A nanobody against nuclear transport factor 2

The target was nuclear transport factor 2 from the mudskipper Periophthalmus magnuspinnatus, possibly a single domain of the full protein.

Target sequence: MFSQKQHQEEAQQVGSQFVRYYYNLFDTDRQQLQNLYTPESLLYWHGEVCRGSTQISSGITNLPFNKIVHVITTDDHQLTPQNYILSMVIGQLQMDSNRPVNFHETFLLKKESQSWMLINQAFRFTS

Starting nanobody (VHH) sequence: EVQLVESGGGLVQAGGSLRLSCVASGITRELYMQAWYRQPPGNERDWVATILRDDTNYADSVKGRFTVSRDNAKNTLYLQMNSLEPEDTATYYCWDFDYMIWGQGTLVTVSS

Here is the predicted structure of the unmutated complex.
Amino acid sequence: MFSQKQHQEEAQQVGSQFVRYYYNLFDTDRQQLQNLYTPESLLYWHGEVCRGSTQISSGITNLPFNKIVHVITTDDHQLTPQNYILSMVIGQLQMDSNRPVNFHETFLLKKESQSWMLINQAFRFTS
Amino acid sequence: EVQLVESGGGLVQAGGSLRLSCVASGITRELYMQAWYRQPPGNERDWVATILRDDTNYADSVKGRFTVSRDNAKNTLYLQMNSLEPEDTATYYCWDFDYMIWGQGTLVTVSS
């Protein structure tokens, strides 16, 4: 049985690794992100809702930039009472030749079998 | 259903000016971040300009010649294009980051 401290430390490690993997995949081959979602996953993009891996993937791949780089400024991760990982990211987004634009993003991760799945997500540009 | 409709394209001589409009209809929330893209004949779609609230960004190739602006009361995005060059010939599209949708496009042809 893991201690509460070990569970929180694991959640911090998993969350950190997940968001870095997520952004690297987003920046290099964003069609592959579909595999991180479930049929019940929700993405709130500036308040608009995409549901399920297909609709979420379509929204992400329809984004118009040819070159994108996410840079994480700060990320925070915690284990919820339901043993989900809640992650919060503040960062900068370089799209094509734009000046970097600030964003914030929230992830809720659920462990299914041996994989962490992205079940809730909210994204906004901030400036 | 949210739609974006571009207008104002046409044939213009080099050195001339055009103003493109993109009208958003069916929106239920304030528009936050929008952009102009263009697709030259036979090429990929390229970024032109972005507006986020009042902050604007431009591709190097259009900086100083093009101006993006928005009238929130009319839900209309504008692209003022001055000192047009033949290489500006393209179909111009507006993109809305809030709703993640494209307009239909408007053709701009710049003759030498």
């Amino acid at each position: 049985m893991f201690s509460q401290k070990q569970h929180q430390e694991e959640a911090q490690q998993v969350g950190s690794q997940f968001v870095r993997y997520y952004y690297n995949l987003f920046d290099t081959d964003r069609q592959q992100l579909q595999n991180l979602y479930t049929p019940e996953s929700l993405l709130y993009w500036h308040g608009e809702v995409c549901r399920g891996s297909t609709q979420i993937s379509s929204g992400i791949t329809n984004l118009p930039f040819n070159k994108i780089v996410h840079v994480i400024t700060t990320d925070d991760h915690q284990l919820t009472p339901q043993n989900y990982i809640l992650s919060m990211v503040i960062g900068q987004l370089q799209m094509d030749s734009n000046r970097p634009v600030n964003f914030h993003e929230t992830f809720l991760l659920k462990k299914e079998s041996q994989s962490w799945m992205l079940i809730n997500q909210a994204f906004r540009f901030t400036s | 259903e949210v739609q974006l409709v571009e207008s104002g394209g046409g044939l213009v001589q080099a050195g001339g000016s055009l103003r493109l409009s993109c009208v958003a209809s069916g929106i239920t929330r304030e528009l936050y971040m929008q952009a102009w893209y263009r697709q030259p004949p036979g090429n990929e779609r390229d970024w032109v300009a972005t507006i986020l609230r009042d902050d604007t960004n431009y591709a190097d190739s259009v900086k100083g010649r093009f101006t993006v602006s928005r009238d929130n009361a009319k839900n209309t995005l504008y692209l003022q294009m001055n000192s047009l060059e033949p290489e500006d010939t393209a179909t111009y599209y507006c993109w809305d980051f809030d709703y993640m949708i494209w307009g239909q496009g408007t053709l701009v042809t710049v003759s030498s």

The site combined strands, loops and a little helix. It offered nonpolar target side chains (W45, L63, P64, F65, M95, V101, F123, F125), an acid at E48, a polar loop from S97 to R99, and the chain end at T126 and S127. Both chains are numbered sequentially, without an antibody numbering scheme.

All structures and binding effects described here were computed rather than measured. Each step made one or more substitutions in the incumbent, the best design up to that point, and was compared with it. Substitutions were carried forward only where stated.

1. Y99->F in CDR3 was predicted to leave binding about the same. Either ring lay against target E48, which suggested that the tyrosine hydroxyl added little. A few contacts elsewhere lapsed, including a hydrogen bond from binder T50 to target N98, without an evident net cost. The starting design remained the incumbent.

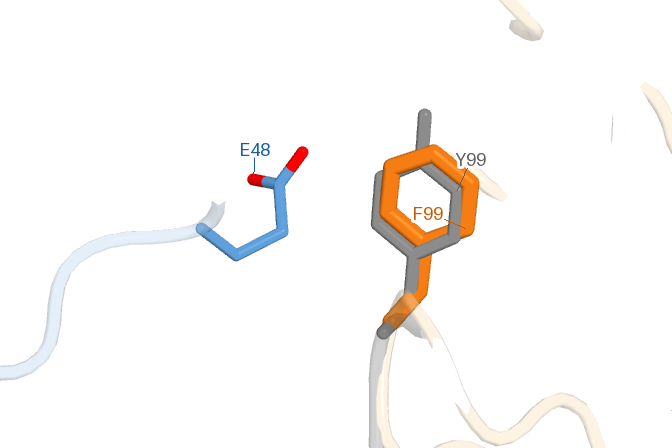
Y99->F beside target E48, with the old side chain in gray, the new one in orange and target residues in blue. Throughout, dashed lines are the polar contacts of just the one model drawn; the description keeps to bonds found in a majority of the models.

2. R29->E in CDR1 was predicted to impair binding. The arginine had formed a salt bridge with target E48 and a hydrogen bond to the H46 backbone, though it also lay near the like charge of target R124. The variant could not be placed reliably, so its contacts were uncertain. Facing E48 with another acid was a plausible cause of the decline.

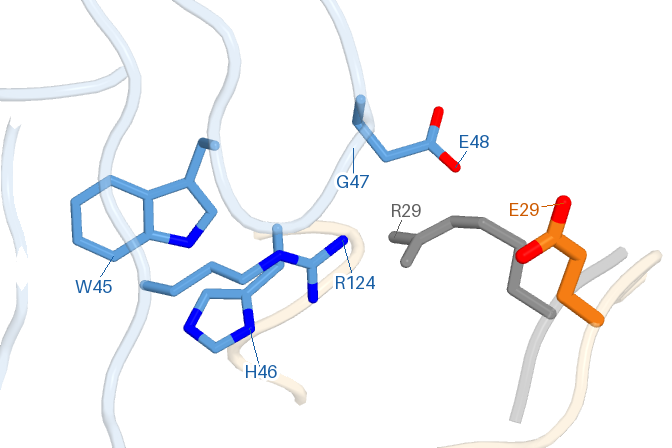
R29->E with target W45, H46, G47, E48 and R124.

3. M100->R in CDR3 was predicted to improve binding, and the variant became the incumbent. Like methionine, arginine lay along target W45, G59 and L63, as its long aliphatic stem allows, although a backbone hydrogen bond to target N62 was lost. Elsewhere, binder M33 reached target M95, binder W95 reached target F65, and binder Y37 bonded to the target P64 backbone. No salt bridge appeared, so the benefit may have come from better seating of the surrounding interface.

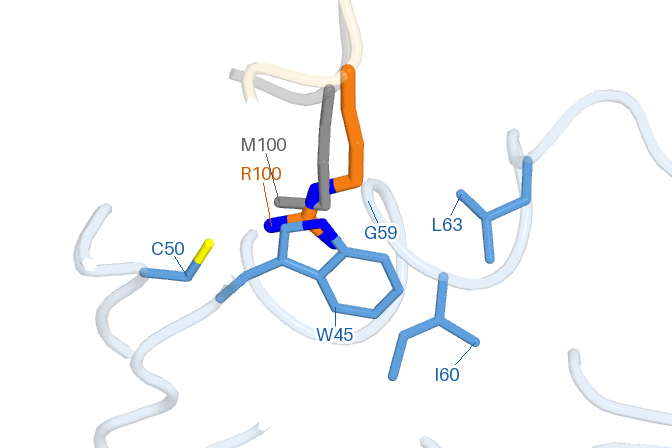
M100->R with target W45, C50, G59, I60 and L63.

4. With R29->Y, the modelled interaction got weaker. Tyrosine touched target E48 and hydrogen-bonded to it, but gave up the salt bridge and the bond to the target H46 backbone. The contacts gained by binder M33, Y37 and W95 in step 3 also disappeared. A neutral donor seemed a poor replacement for a cation beside this acid.

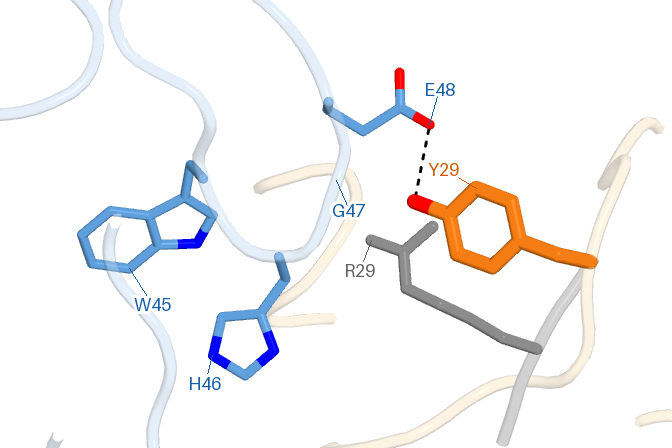
R29->Y with target W45, H46, G47 and E48.

5. Y99->G was computed to be unfavorable. Removing the ring left this position without a lasting contact, where tyrosine had covered target E48. Nearby, binder F97 lost touch with target H46 and M95. Because glycine also frees the backbone, a looser CDR3 may have added to the cost.

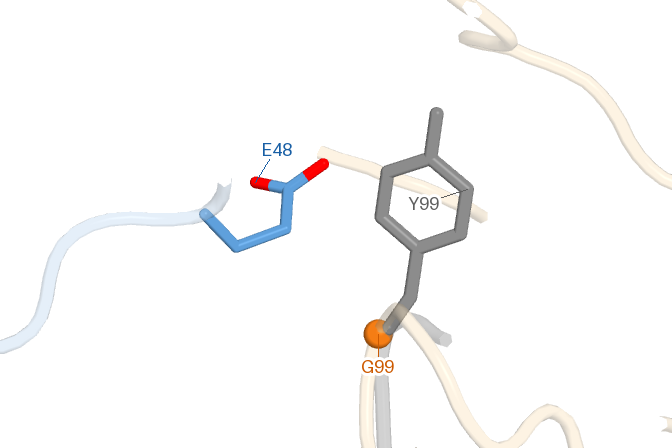
Y99->G beside target E48.

6. The design with R29->Y + R100->M was predicted to bind much worse. Tyrosine again traded the salt bridge with target E48 for a hydrogen bond, while methionine kept the contacts with target W45, G59 and L63. The salt bridge from binder D55 to target R99 was lost, as were the contacts of binder W95 with target F65 and binder F97 with target W45. Since R29->Y alone had done less harm, the comparison supported arginine at position 100, in agreement with step 3.

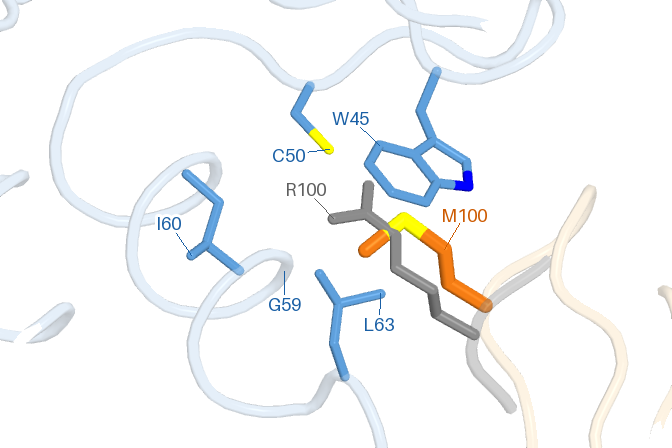
R100->M, one substitution of the pair, with target W45, C50, G59, I60 and L63.

7. T50->G in CDR2 was predicted to impair binding severely. Threonine had rested against target N98, and no dependable binding geometry emerged for the variant. The loss of that contact, or of the stiffness that a branched side chain lends the backbone, could have been responsible.

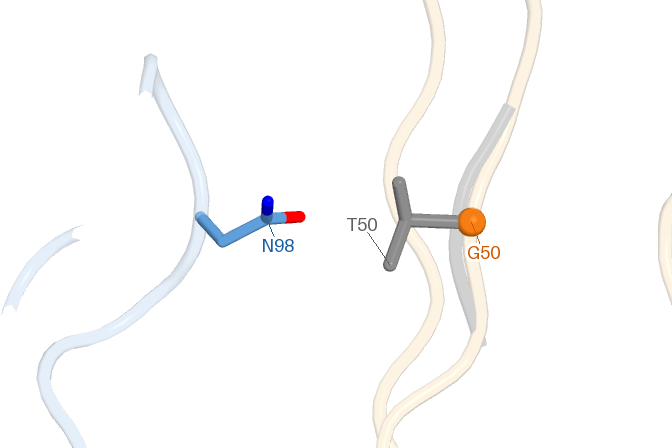
T50->G near target N98, with the variant laid onto the earlier design's pose.

8. R53->K + D55->N, both in CDR2, made the modelled interaction weaker. Arginine had only grazed target T126 and S127, and lysine found no stable partner. Asparagine gave up the aspartate's salt bridge with target R99 and merely brushed S127. Binder W95 and F97 also lost some nonpolar contacts. The missing charge pair was the likelier explanation, but the two substitutions were not tested separately.

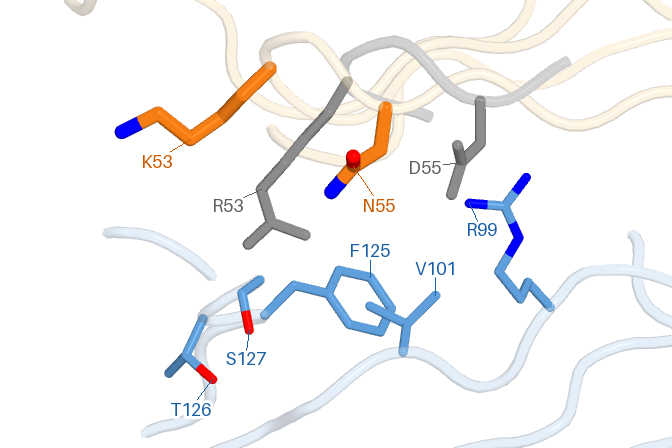
R53->K + D55->N with target R99, V101, F125, T126 and S127.

9. Y32->V + L52->I, in CDR1 and CDR2 respectively, was computed to be favorable and gave the new incumbent. Valine kept the contact with target F125 but not the one with H46, and isoleucine met target V101 as leucine had. Both are compact, branched residues suited to nonpolar neighbors. Still, the contacts did not explain the gain, and neither substitution could be credited alone.

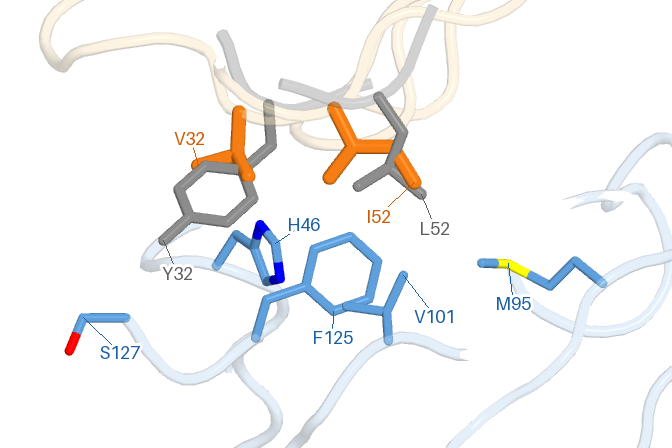
Y32->V + L52->I with target H46, M95, V101, F125 and S127.

10. M33->F in CDR1 left predicted binding essentially unchanged and was not kept. Both side chains met target F65, M95 and F125, so this hydrophobic patch appeared to accept either a flexible chain or a ring. Binder N57 and R100 gained hydrogen bonds, while binder V32 lost its contact with F125.

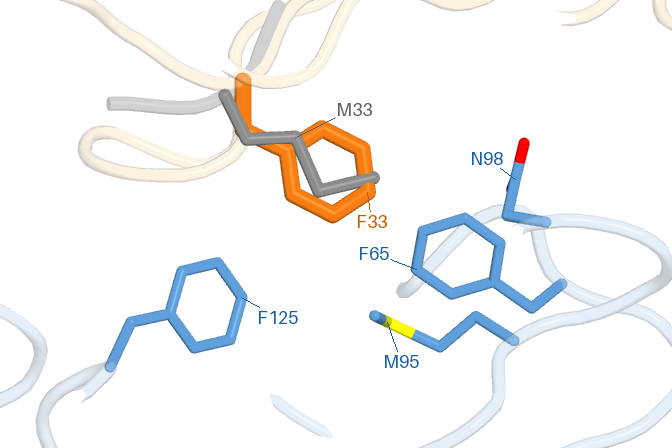
M33->F with target F65, M95, N98 and F125.

11. T56->V + D98->E, in CDR2 and CDR3, was computed to be roughly neutral. Neither residue at position 56 held a steady contact. The longer glutamate touched target H46 but lacked the aspartate's hydrogen bond to it. Binder T50 also lost its bond to target N98, perhaps offset by new bonds from binder N57 to target S97 and binder R100 to the target G59 backbone. The incumbent stayed.

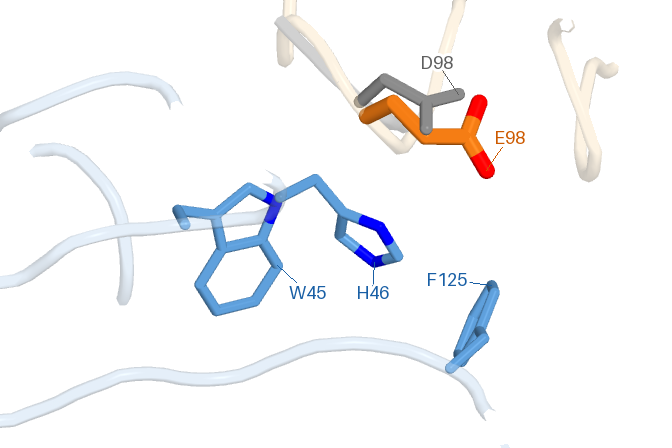
D98->E, one substitution of the pair, with target W45, H46 and F125.

12. The R53->L variant was predicted to bind worse. In this incumbent, arginine donated a hydrogen bond to the target T126 backbone. Leucine could not do so and touched only target S127, apparently too little in exchange. Binder N57 also switched its hydrogen bond from the target S97 backbone to R99.

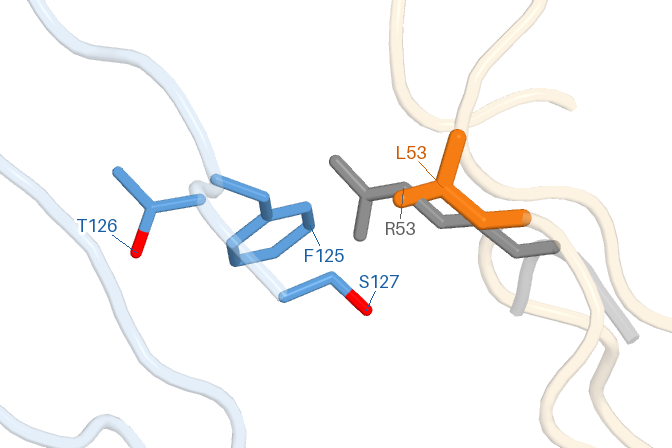
R53->L with target F125, T126 and S127.

13. N57->Y in CDR2 was computed to be strongly unfavorable. Asparagine had hydrogen-bonded to the backbone of target S97, whereas the variant's position on the target was uncertain. A bulky ring may not have fitted where a short amide approached this loop.

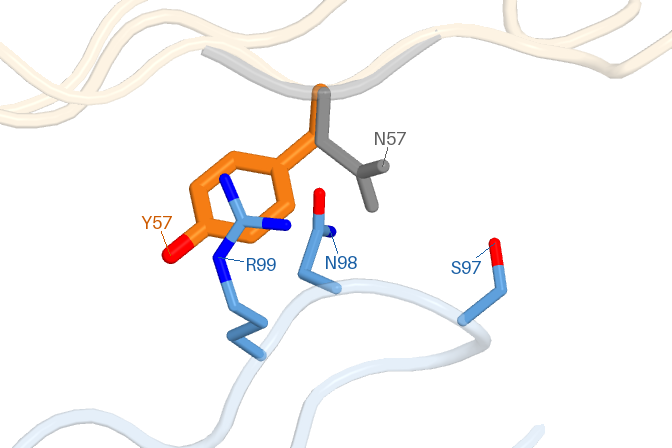
N57->Y near target S97, N98 and R99, with the variant laid onto the earlier design's pose.

14. With T50->N, the modelled interaction became far weaker. Threonine had both nestled against target N98 and hydrogen-bonded to it, but asparagine made only glancing contact. The bond from binder D98 to target H46 was lost too. Together with step 7, this suggested that threonine's shape mattered and that polarity alone was insufficient.

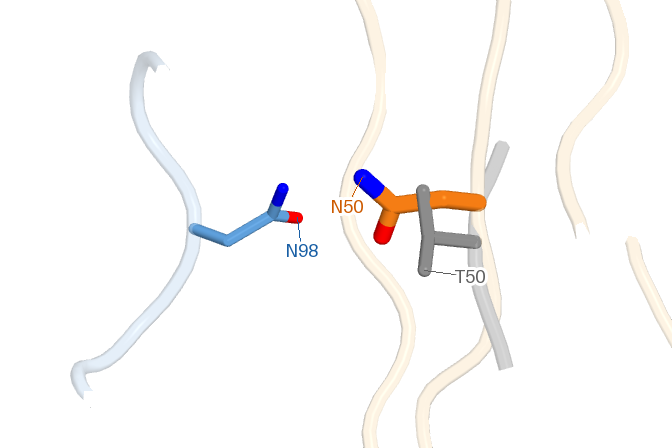
T50->N beside target N98.

15. Y99->E was predicted to impair binding greatly. It replaced the ring against target E48 with a negative charge close to that acid, so repulsion probably compounded the lost contact. Binder R29, which shared this part of the site, also lost its hydrogen bond to the target H46 backbone.

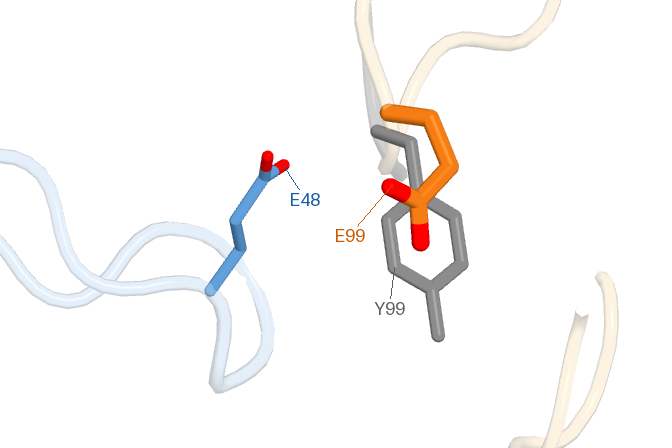
Y99->E beside target E48.

16. The Y99->N variant was predicted to bind far worse. Asparagine scarcely reached target E48, and binder F97 lost contact with target H46. With no added charge to blame, the result pointed to the missing ring: of the replacements here, only phenylalanine had matched tyrosine. The contacts did not show why asparagine cost more than glycine had in an earlier incumbent.

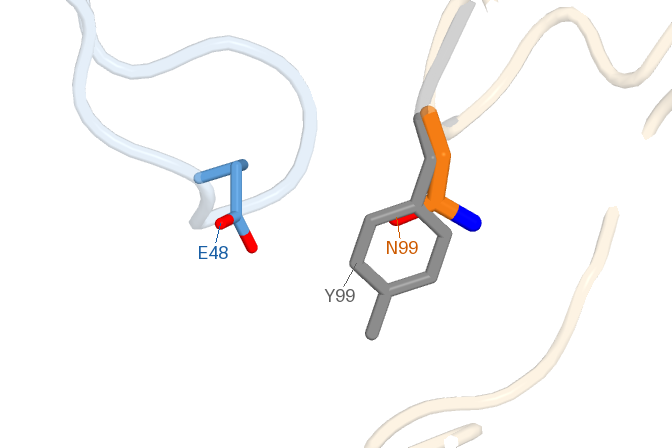
Y99->N beside target E48.

17. R29->Y, now made in the incumbent from step 9, was computed to be unfavorable. This time tyrosine kept the hydrogen bond to the target H46 backbone but lost the salt bridge with E48 and the close fit along H46, G47 and E48. Every tyrosine variant at this position lacked that salt bridge, whichever hydrogen bond it made, which suggested that the positive charge mattered.

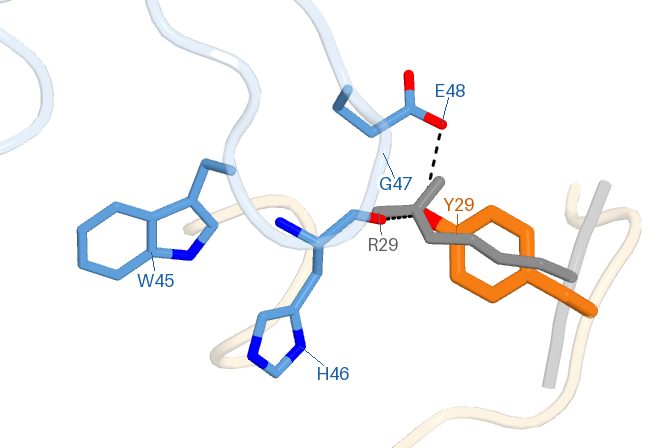
R29->Y in the later incumbent, with target W45, H46, G47 and E48.

18. R53->W was predicted to improve binding and became the incumbent. Tryptophan gave up the hydrogen bond to the target T126 backbone but spread across F125, T126 and S127. Leucine had lost the same bond and reached only S127, so the broad indole probably succeeded by covering more surface, including the aromatic F125.

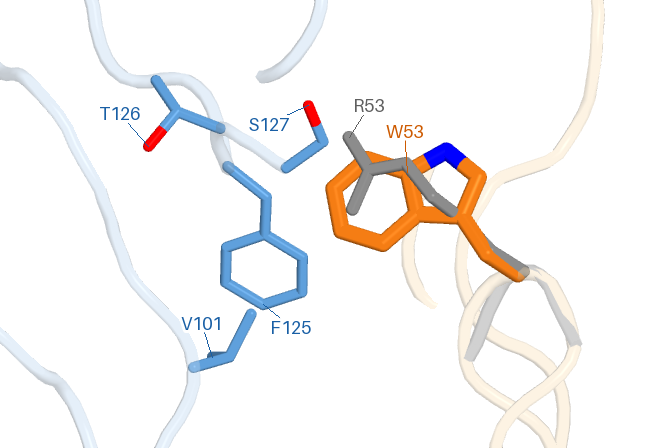
R53->W with target V101, F125, T126 and S127.

The best design overall carried Y32->V + L52->I + R53->W + M100->R. It was predicted to bind far better than the starting nanobody, and its interface was modelled with confidence.

Final sequence: EVQLVESGGGLVQAGGSLRLSCVASGITRELVMQAWYRQPPGNERDWVATIIWDDTNYADSVKGRFTVSRDNAKNTLYLQMNSLEPEDTATYYCWDFDYRIWGQGTLVTVSS

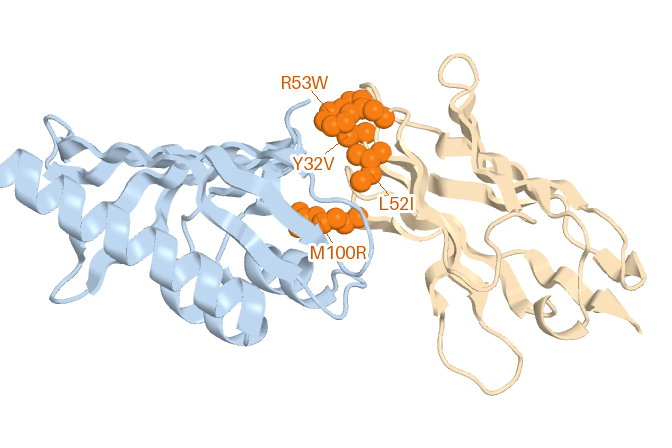
The whole final complex, with the target in pale blue, the binder in pale orange and the side chains that differ from the start as orange spheres.

The predictions favored a nonpolar center bordered by well-matched polar contacts. Binder F97 lay among target W45, H46, F65, M95, F123 and F125, while binder Y37, W95 and W102 gathered around target P64, though none of these binder residues was varied. Binder position 33 accepted methionine or phenylalanine. Tryptophan was preferred at 53, over the target's chain end, and arginine at 100, along target W45, G59 and L63. Binder V32 and I52 were supported only as a pair.

At the border, the predictions favored arginine at binder position 29 and an aromatic ring at 99, both facing target E48. Against the target's S97 to R99 loop, they favored threonine at binder 50, asparagine at 57 and probably an acid at 55. They argued against acids near target E48, tyrosine at binder 29, small residues at 99, glycine or asparagine at 50, leucine at 53 and a bulky ring at 57.